The binder covered one flank of bacterial archease: an exposed β-strand, the helix beside it and a few residues near the N-terminus. The binder was a 120-residue nanobody, numbered here sequentially along its chain, as is the target. Nothing here rests on a binding measurement; every structure and outcome is a prediction.

Target: MKNFEVLEHTADIGGRVYGRDVIELFLNAAELLYYLAGVKYAGEGKTAKIELTSLTMEELLVKFLNELIYYMEMEKMGGKITRLSIGKKKEGLNLLCEMTGKSISVEREIKAATYHNLRIAEEEKGTFVSEIIFDI

Starting nanobody: QVQLVESGGGLVQAGGSLRLSCAASGSDISRYTMGWYRQAPGKQREVVATSNPRRTTNYADSVKGRFTISRDNDKNTVDLQMNNLKPEDTADYYCRALRREDELNYEMYWGQGTQVTVSS

In silico complex, binder last:
Amino acid sequence: MKNFEVLEHTADIGGRVYGRDVIELFLNAAELLYYLAGVKYAGEGKTAKIELTSLTMEELLVKFLNELIYYMEMEKMGGKITRLSIGKKKEGLNLLCEMTGKSISVEREIKAATYHNLRIAEEEKGTFVSEIIFDI
Amino acid sequence: QVQLVESGGGLVQAGGSLRLSCAASGSDISRYTMGWYRQAPGKQREVVATSNPRRTTNYADSVKGRFTISRDNDKNTVDLQMNNLKPEDTADYYCRALRREDELNYEMYWGQGTQVTVSS
Repeated sequence: MKNFEVLEHTADIGGRVYGRDVIELFLNAAELLYYLAGVKYAGEGKTAKIELTSLTMEELLVKFLNELIYYMEMEKMGGKITRLSIGKKKEGLNLLCEMTGKSISVEREIKAATYHNLRIAEEEKGTFVSEIIFDI
Repeated sequence: QVQLVESGGGLVQAGGSLRLSCAASGSDISRYTMGWYRQAPGKQREVVATSNPRRTTNYADSVKGRFTISRDNDKNTVDLQMNNLKPEDTADYYCRALRREDELNYEMYWGQGTQVTVSS
């Protein structure tokens, strides 16, 4: 099973992401983002901790990707996720992410992950799939 | 929190064997699905082998019959015995611990990785 595949459109940039569980889906979505941005690793970076909340898993995925885009744009940082947890709280979902980042440069600026047609679907046999479109 | 430390990587000739070990601390692994993953340069990370809490194992087709995952809950370790190694097995190898309480509650940890190079 592929982790992701790029979907080519004349006006859009994005991909289809796969995972055997939700955690893999999120990790593979991050890899798709880095691939589309053309990330090149340049040196040592910092650790980062991300905490997000949402009402739906789709919203959580978009928020997660937009946090990664923020780090890429404002901190020039991307890297290896060492911890990822997703869990239910009283009124929604919570994500905790720890990342050991590296200094990066990018070939393409990506402005945001979008909610356009965003769904996370579970196909038979426990395969999760999502199509993600980014604004550039 | 779980911390995972891999060891046992190195340089080996094709046809040879290596045993990777993943030592866990911070929590016991008995409730975690443990896995070995690998990533070769320029390729996506892929699953190699998994062992769930009930000791059910799964293997990637490319390693079946050559690799064996084993867990030792008493020692809090999960090992990957790799036999008949091939140049295409060259990769960084990562240990992963995953606990899933239900469809919406996941906890996952990765190790730092250990490099395996198989020379022809």

In the starting model, the end of CDR3 and the framework just after it ran alongside the target's strand from K80 to K88. Binder Y106, M108 and W110 made backbone hydrogen bonds with target I86, L84 and T82, while their side chains lay on the helix carrying V22, I23 and L27. Binder Q44 and R45 met the target's N-terminal segment. Each candidate made a single change to the incumbent, the best design up to that point.

The first candidate was M108->Q in CDR3, where the methionine rested against target I23, L27, R83 and L84. It drew level with the incumbent in silico and was not kept. Glutamine retained the backbone bond to L84 but packed only on I23. A flexible, unbranched side chain apparently fitted here even with a polar tip.

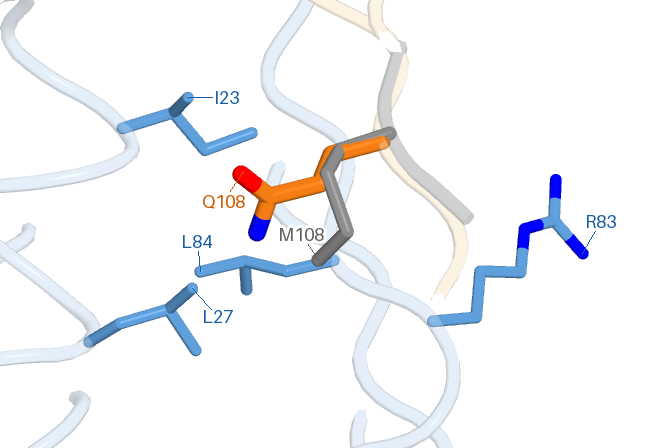
M108->Q beside target I23, L27, R83 and L84, with the old side chain in gray, the new one in orange and target residues in blue. Each close-up shows one of several predicted models, with close polar atoms joined by dashes; the text goes by what most predictions agree on, which may be fewer bonds.

Y106->F removed the hydroxyl from a CDR3 ring that lay on target V22 and I23. The computed result was a tie, so the incumbent stayed. Phenylalanine kept both contacts and the backbone bond to I86, and also touched D21, suggesting that the hydroxyl was dispensable.

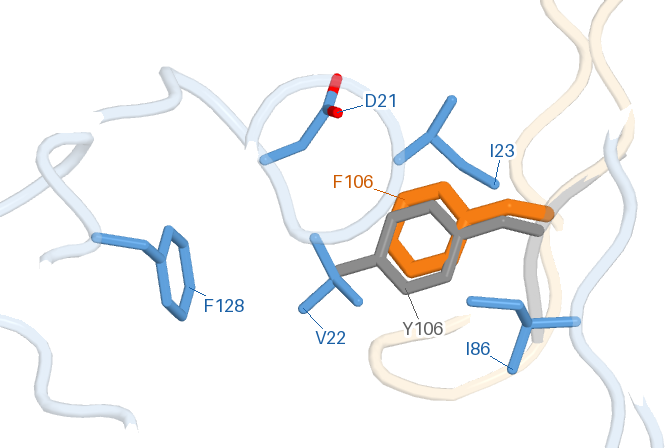
Y106->F with target D21, V22, I23, I86 and F128.

Y109->F made the same substitution at the CDR3 tyrosine that leaned on target R83. This candidate matched the incumbent in silico without replacing it. The ring still packed on R83, as aromatic faces often do on arginine. Binder E107 also formed a salt bridge with R83, to no net benefit.

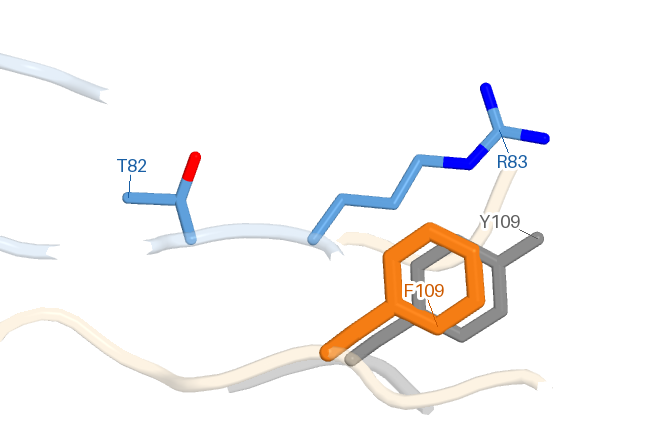
Y109->F near target T82 and R83.

N105->I replaced a CDR3 asparagine that sat against target G87 and hydrogen-bonded to the backbone of K88. It underperformed in silico and was dropped. No reliable pose emerged, so any explanation is tentative, but isoleucine's side chain cannot make that hydrogen bond and its branching may fit poorly so near the strand.

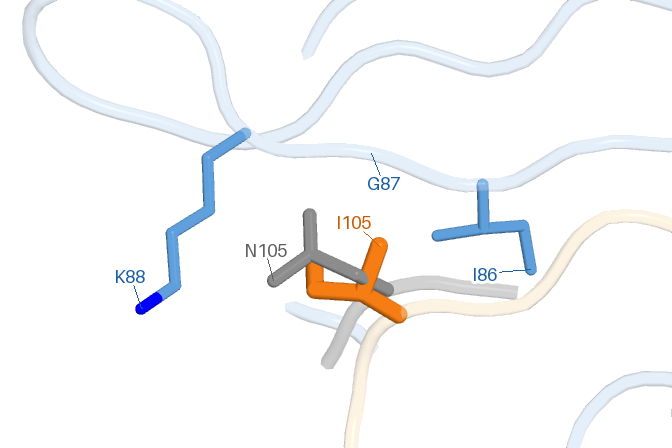
N105->I alongside target I86, G87 and K88.

Y109->W put a larger ring in place of the tyrosine on target R83. The prediction was essentially unchanged, and the tyrosine stayed. Tryptophan also packed on R83, and binder Y106 gained a hydrogen bond from its backbone to S85. The position seemed to accept aromatic rings of different sizes.

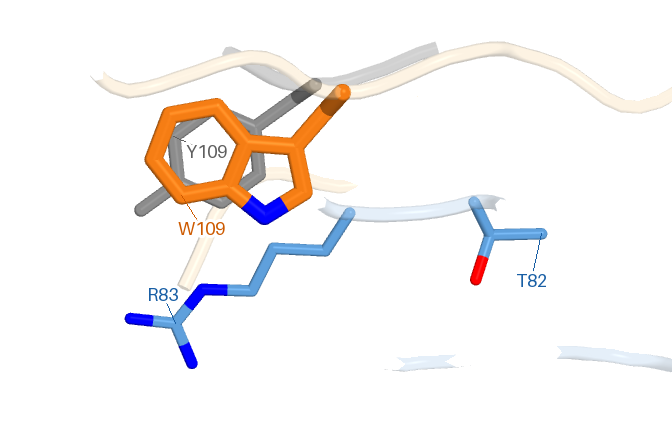
Y109->W with target T82 and R83.

M108->Y brought a ring to the methionine's place among target I23, L27, R83 and L84. In silico it underperformed the incumbent and was set aside. The model could not place the binder with confidence. Since glutamine had been tolerated, bulk and rigidity between helix and strand are likelier culprits than polarity.

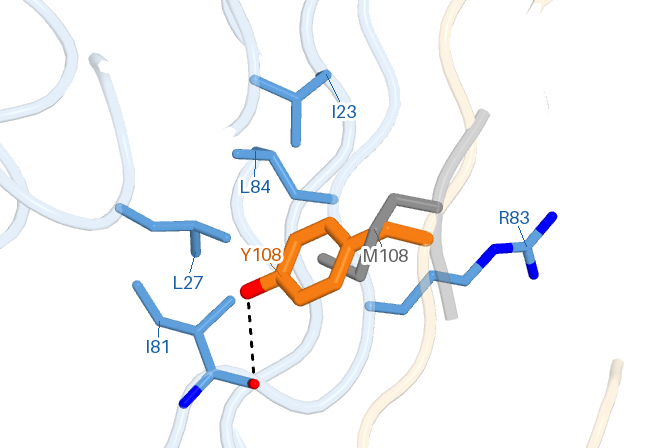
M108->Y among target I23, L27, I81, R83 and L84.

E107->F exchanged a CDR3 glutamate that only grazed target L84 and S85. The candidate underperformed in silico and was not retained. Its docking was too uncertain for contacts to be read. Possibly a large nonpolar ring suited this spot near R83 less well than an acid did.

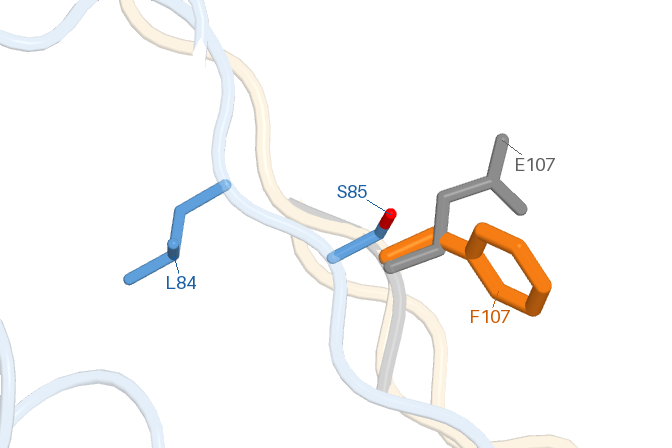
E107->F next to target L84 and S85.

L104->V shortened a CDR3 leucine that had only marginal contact with target M57, I86, G87, K88 and L93. It neither outperformed nor underperformed in silico, leaving the starting design in place. Valine packed on K88, but that contact evidently added little on its own.

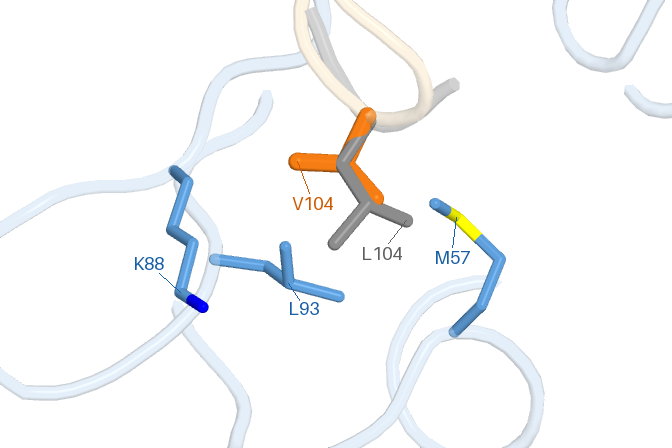
L104->V near target M57, K88 and L93.

E107->D took one methylene out of the glutamate that skimmed target L84 and S85. It outperformed the incumbent in silico by a wide margin and took its place. Aspartate formed a salt bridge with R83. Around it, binder Y109 gained a hydrogen bond to R83, the backbone of Y106 bonded to S85, and L104 packed on K88.

Glutamate had reached R83 in the Y109->F candidate without any gain, so a salt bridge alone was probably not the explanation. The shorter acid may have held the arginine in a position that suited the whole segment.

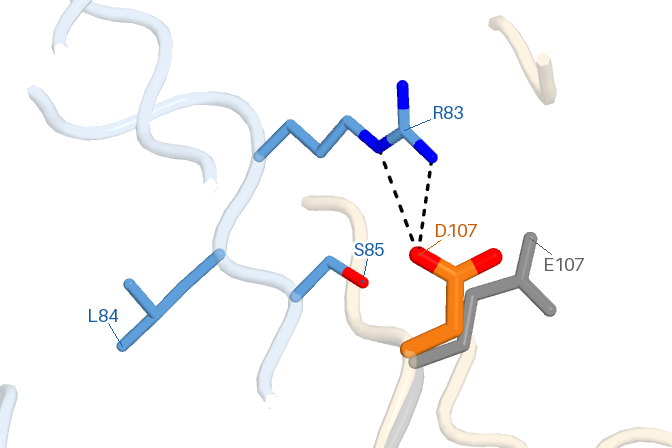
E107->D with target R83, L84 and S85.

With D107 now in place, Y109->T replaced a tyrosine that both packed on and hydrogen-bonded to target R83. This underperformed in silico, and the incumbent held. Threonine hardly reached T82 or R83, and the bond from binder Y106 to S85 disappeared. A hydroxyl on so short a side chain apparently could not stand in for the ring.

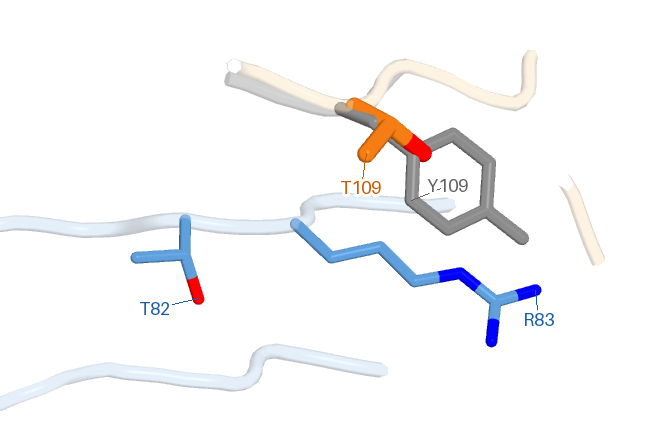
Y109->T beside target T82 and R83.

L104->P altered the leucine that by now rested on target K88. In silico this candidate far outperformed the incumbent and was carried forward with D107. Proline packed on both K88 and L93, and binder Y106 added contact with D21, while Y94 left target K80. Because valine had made no difference, albeit before D107 was present, smaller size seems an insufficient reason. Proline's constrained backbone may have shaped the loop for its approach to the strand.

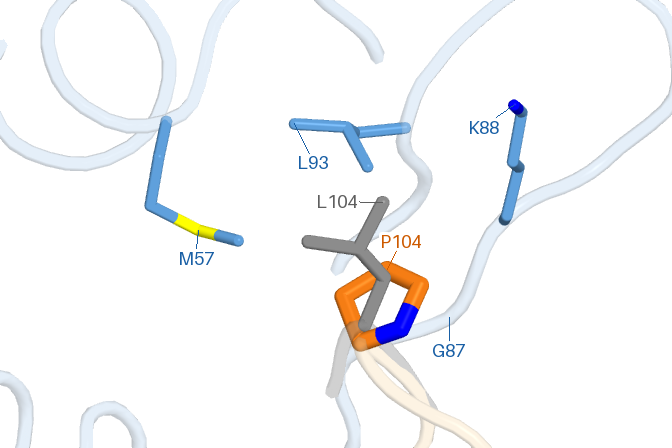
L104->P with target M57, G87, K88 and L93.

Y109->N substituted a small amide for the tyrosine that lay on target R83 and hydrogen-bonded to it. It underperformed heavily in silico and was rejected. Asparagine lost both interactions and only brushed T82, and farther away binder Q44 lost its hold on target N3. As with threonine, the side chain was probably too short to cover the arginine.

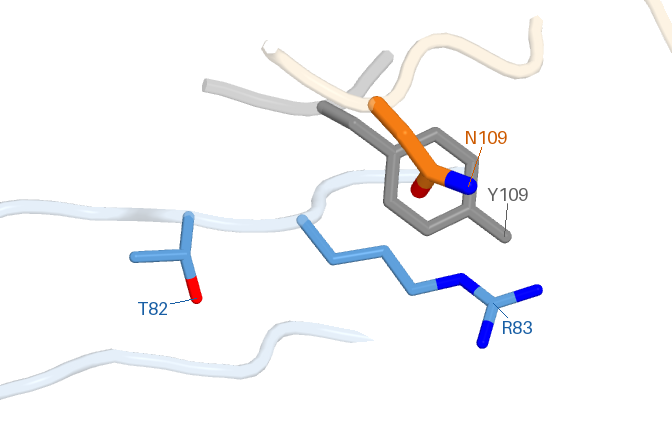
Y109->N near target T82 and R83.

R100->Q removed a positive charge from a CDR3 position with no persistent target contact. The candidate outperformed in silico and became the incumbent, joining Q100 to P104 and D107. Glutamine made no lasting contact either. Elsewhere, binder R96 no longer sat near the like-charged target R20, and binder Y37 lost a hydrogen bond to that residue. Less repulsion may have helped, but the contacts do not clearly explain the gain.

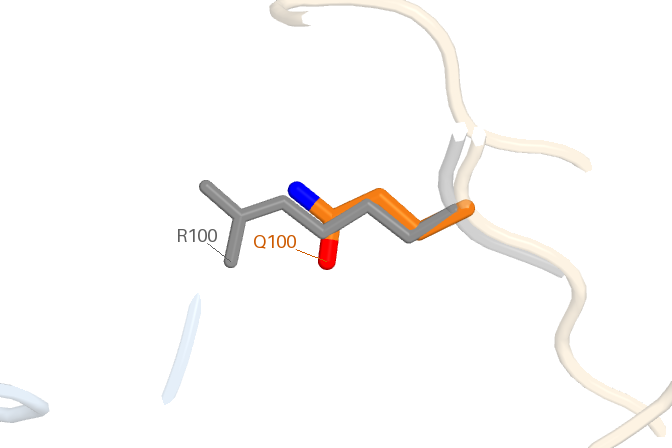
R100->Q, with no target residue close enough to be drawn.

Y106->R placed a charged side chain where the ring covered target D21, V22 and I23. It underperformed by a large margin in silico, so tyrosine remained. Arginine preserved the backbone's bonds to S85 and I86 but packed only on I23 and formed no salt bridge with D21. Together with the phenylalanine result, this suggests that the patch favored a broad nonpolar face.

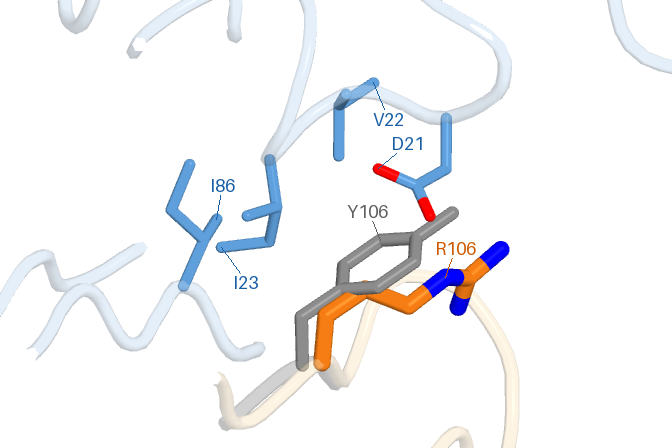
Y106->R against target D21, V22, I23 and I86.

Y109->N was then tried on the incumbent carrying Q100, where the tyrosine still packed on and hydrogen-bonded to target R83. It badly underperformed in silico and was discarded. This time there was no trustworthy pose to inspect, though the result was consistent with the earlier loss of cover over R83.

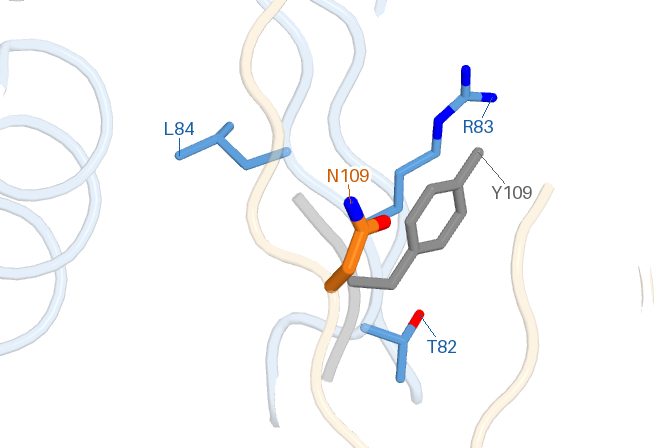
Y109->N laid onto the earlier design's pose, with target T82, R83 and L84.

Y109->M offered a long, flexible side chain in place of the tyrosine's ring and hydrogen bond at target R83. The candidate greatly underperformed in silico, and the incumbent stood. Methionine packed on R83 but made no hydrogen bond, and binder Y106 lost its contacts with D21 and S85. Merely reaching the arginine therefore seemed insufficient. A flat ring probably mattered, and perhaps the hydroxyl too, since phenylalanine and tryptophan were tested only before D107 arrived.

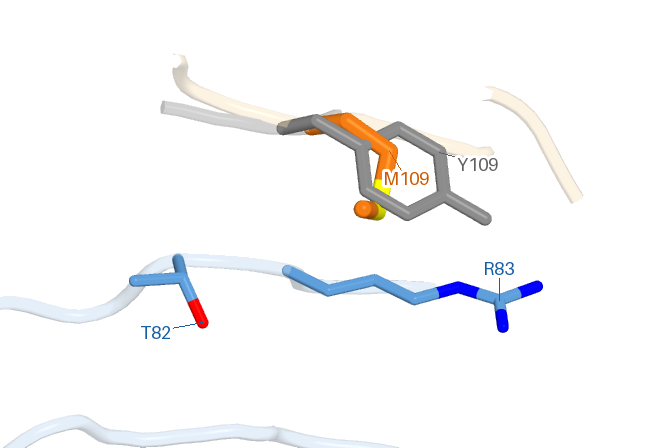
Y109->M with target T82 and R83.

The best design overall carried R100->Q/L104->P/E107->D. It far outperformed the starting nanobody in silico, and its interface was predicted with confidence. In that model P104 packed on K88, although its contact with L93 did not persist.

Final nanobody: QVQLVESGGGLVQAGGSLRLSCAASGSDISRYTMGWYRQAPGKQREVVATSNPRRTTNYADSVKGRFTISRDNDKNTVDLQMNNLKPEDTADYYCRALRQEDEPNYDMYWGQGTQVTVSS

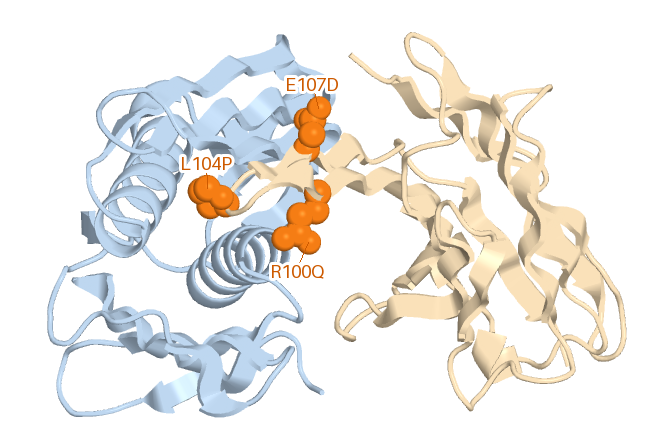
The whole final complex, with the target in pale blue, the binder in pale orange and the side chains that differ from the start as orange spheres.

For this target, the predictions favored a binder that pairs its backbone with the exposed strand at T82, L84 and I86 and directs side chains to both sides of that strand. Toward the helix, they favored an aromatic ring at binder position 106 over target D21, V22 and I23, and a flexible side chain such as methionine at 108 against I23 and L27. Binder W110 on L27, and Q44 and R45 at the target's N-terminus, also carried the interface but were never varied.

On the other side, target R83 was best served by a short acid at binder position 107 together with tyrosine at 109. Near target K88, the models preferred proline at 104 and asparagine at 105, and away from the interface they preferred glutamine to arginine at 100. They argued against isoleucine at 105, arginine at 106, bulky rings at 107 or 108, and every non-aromatic replacement tried at 109.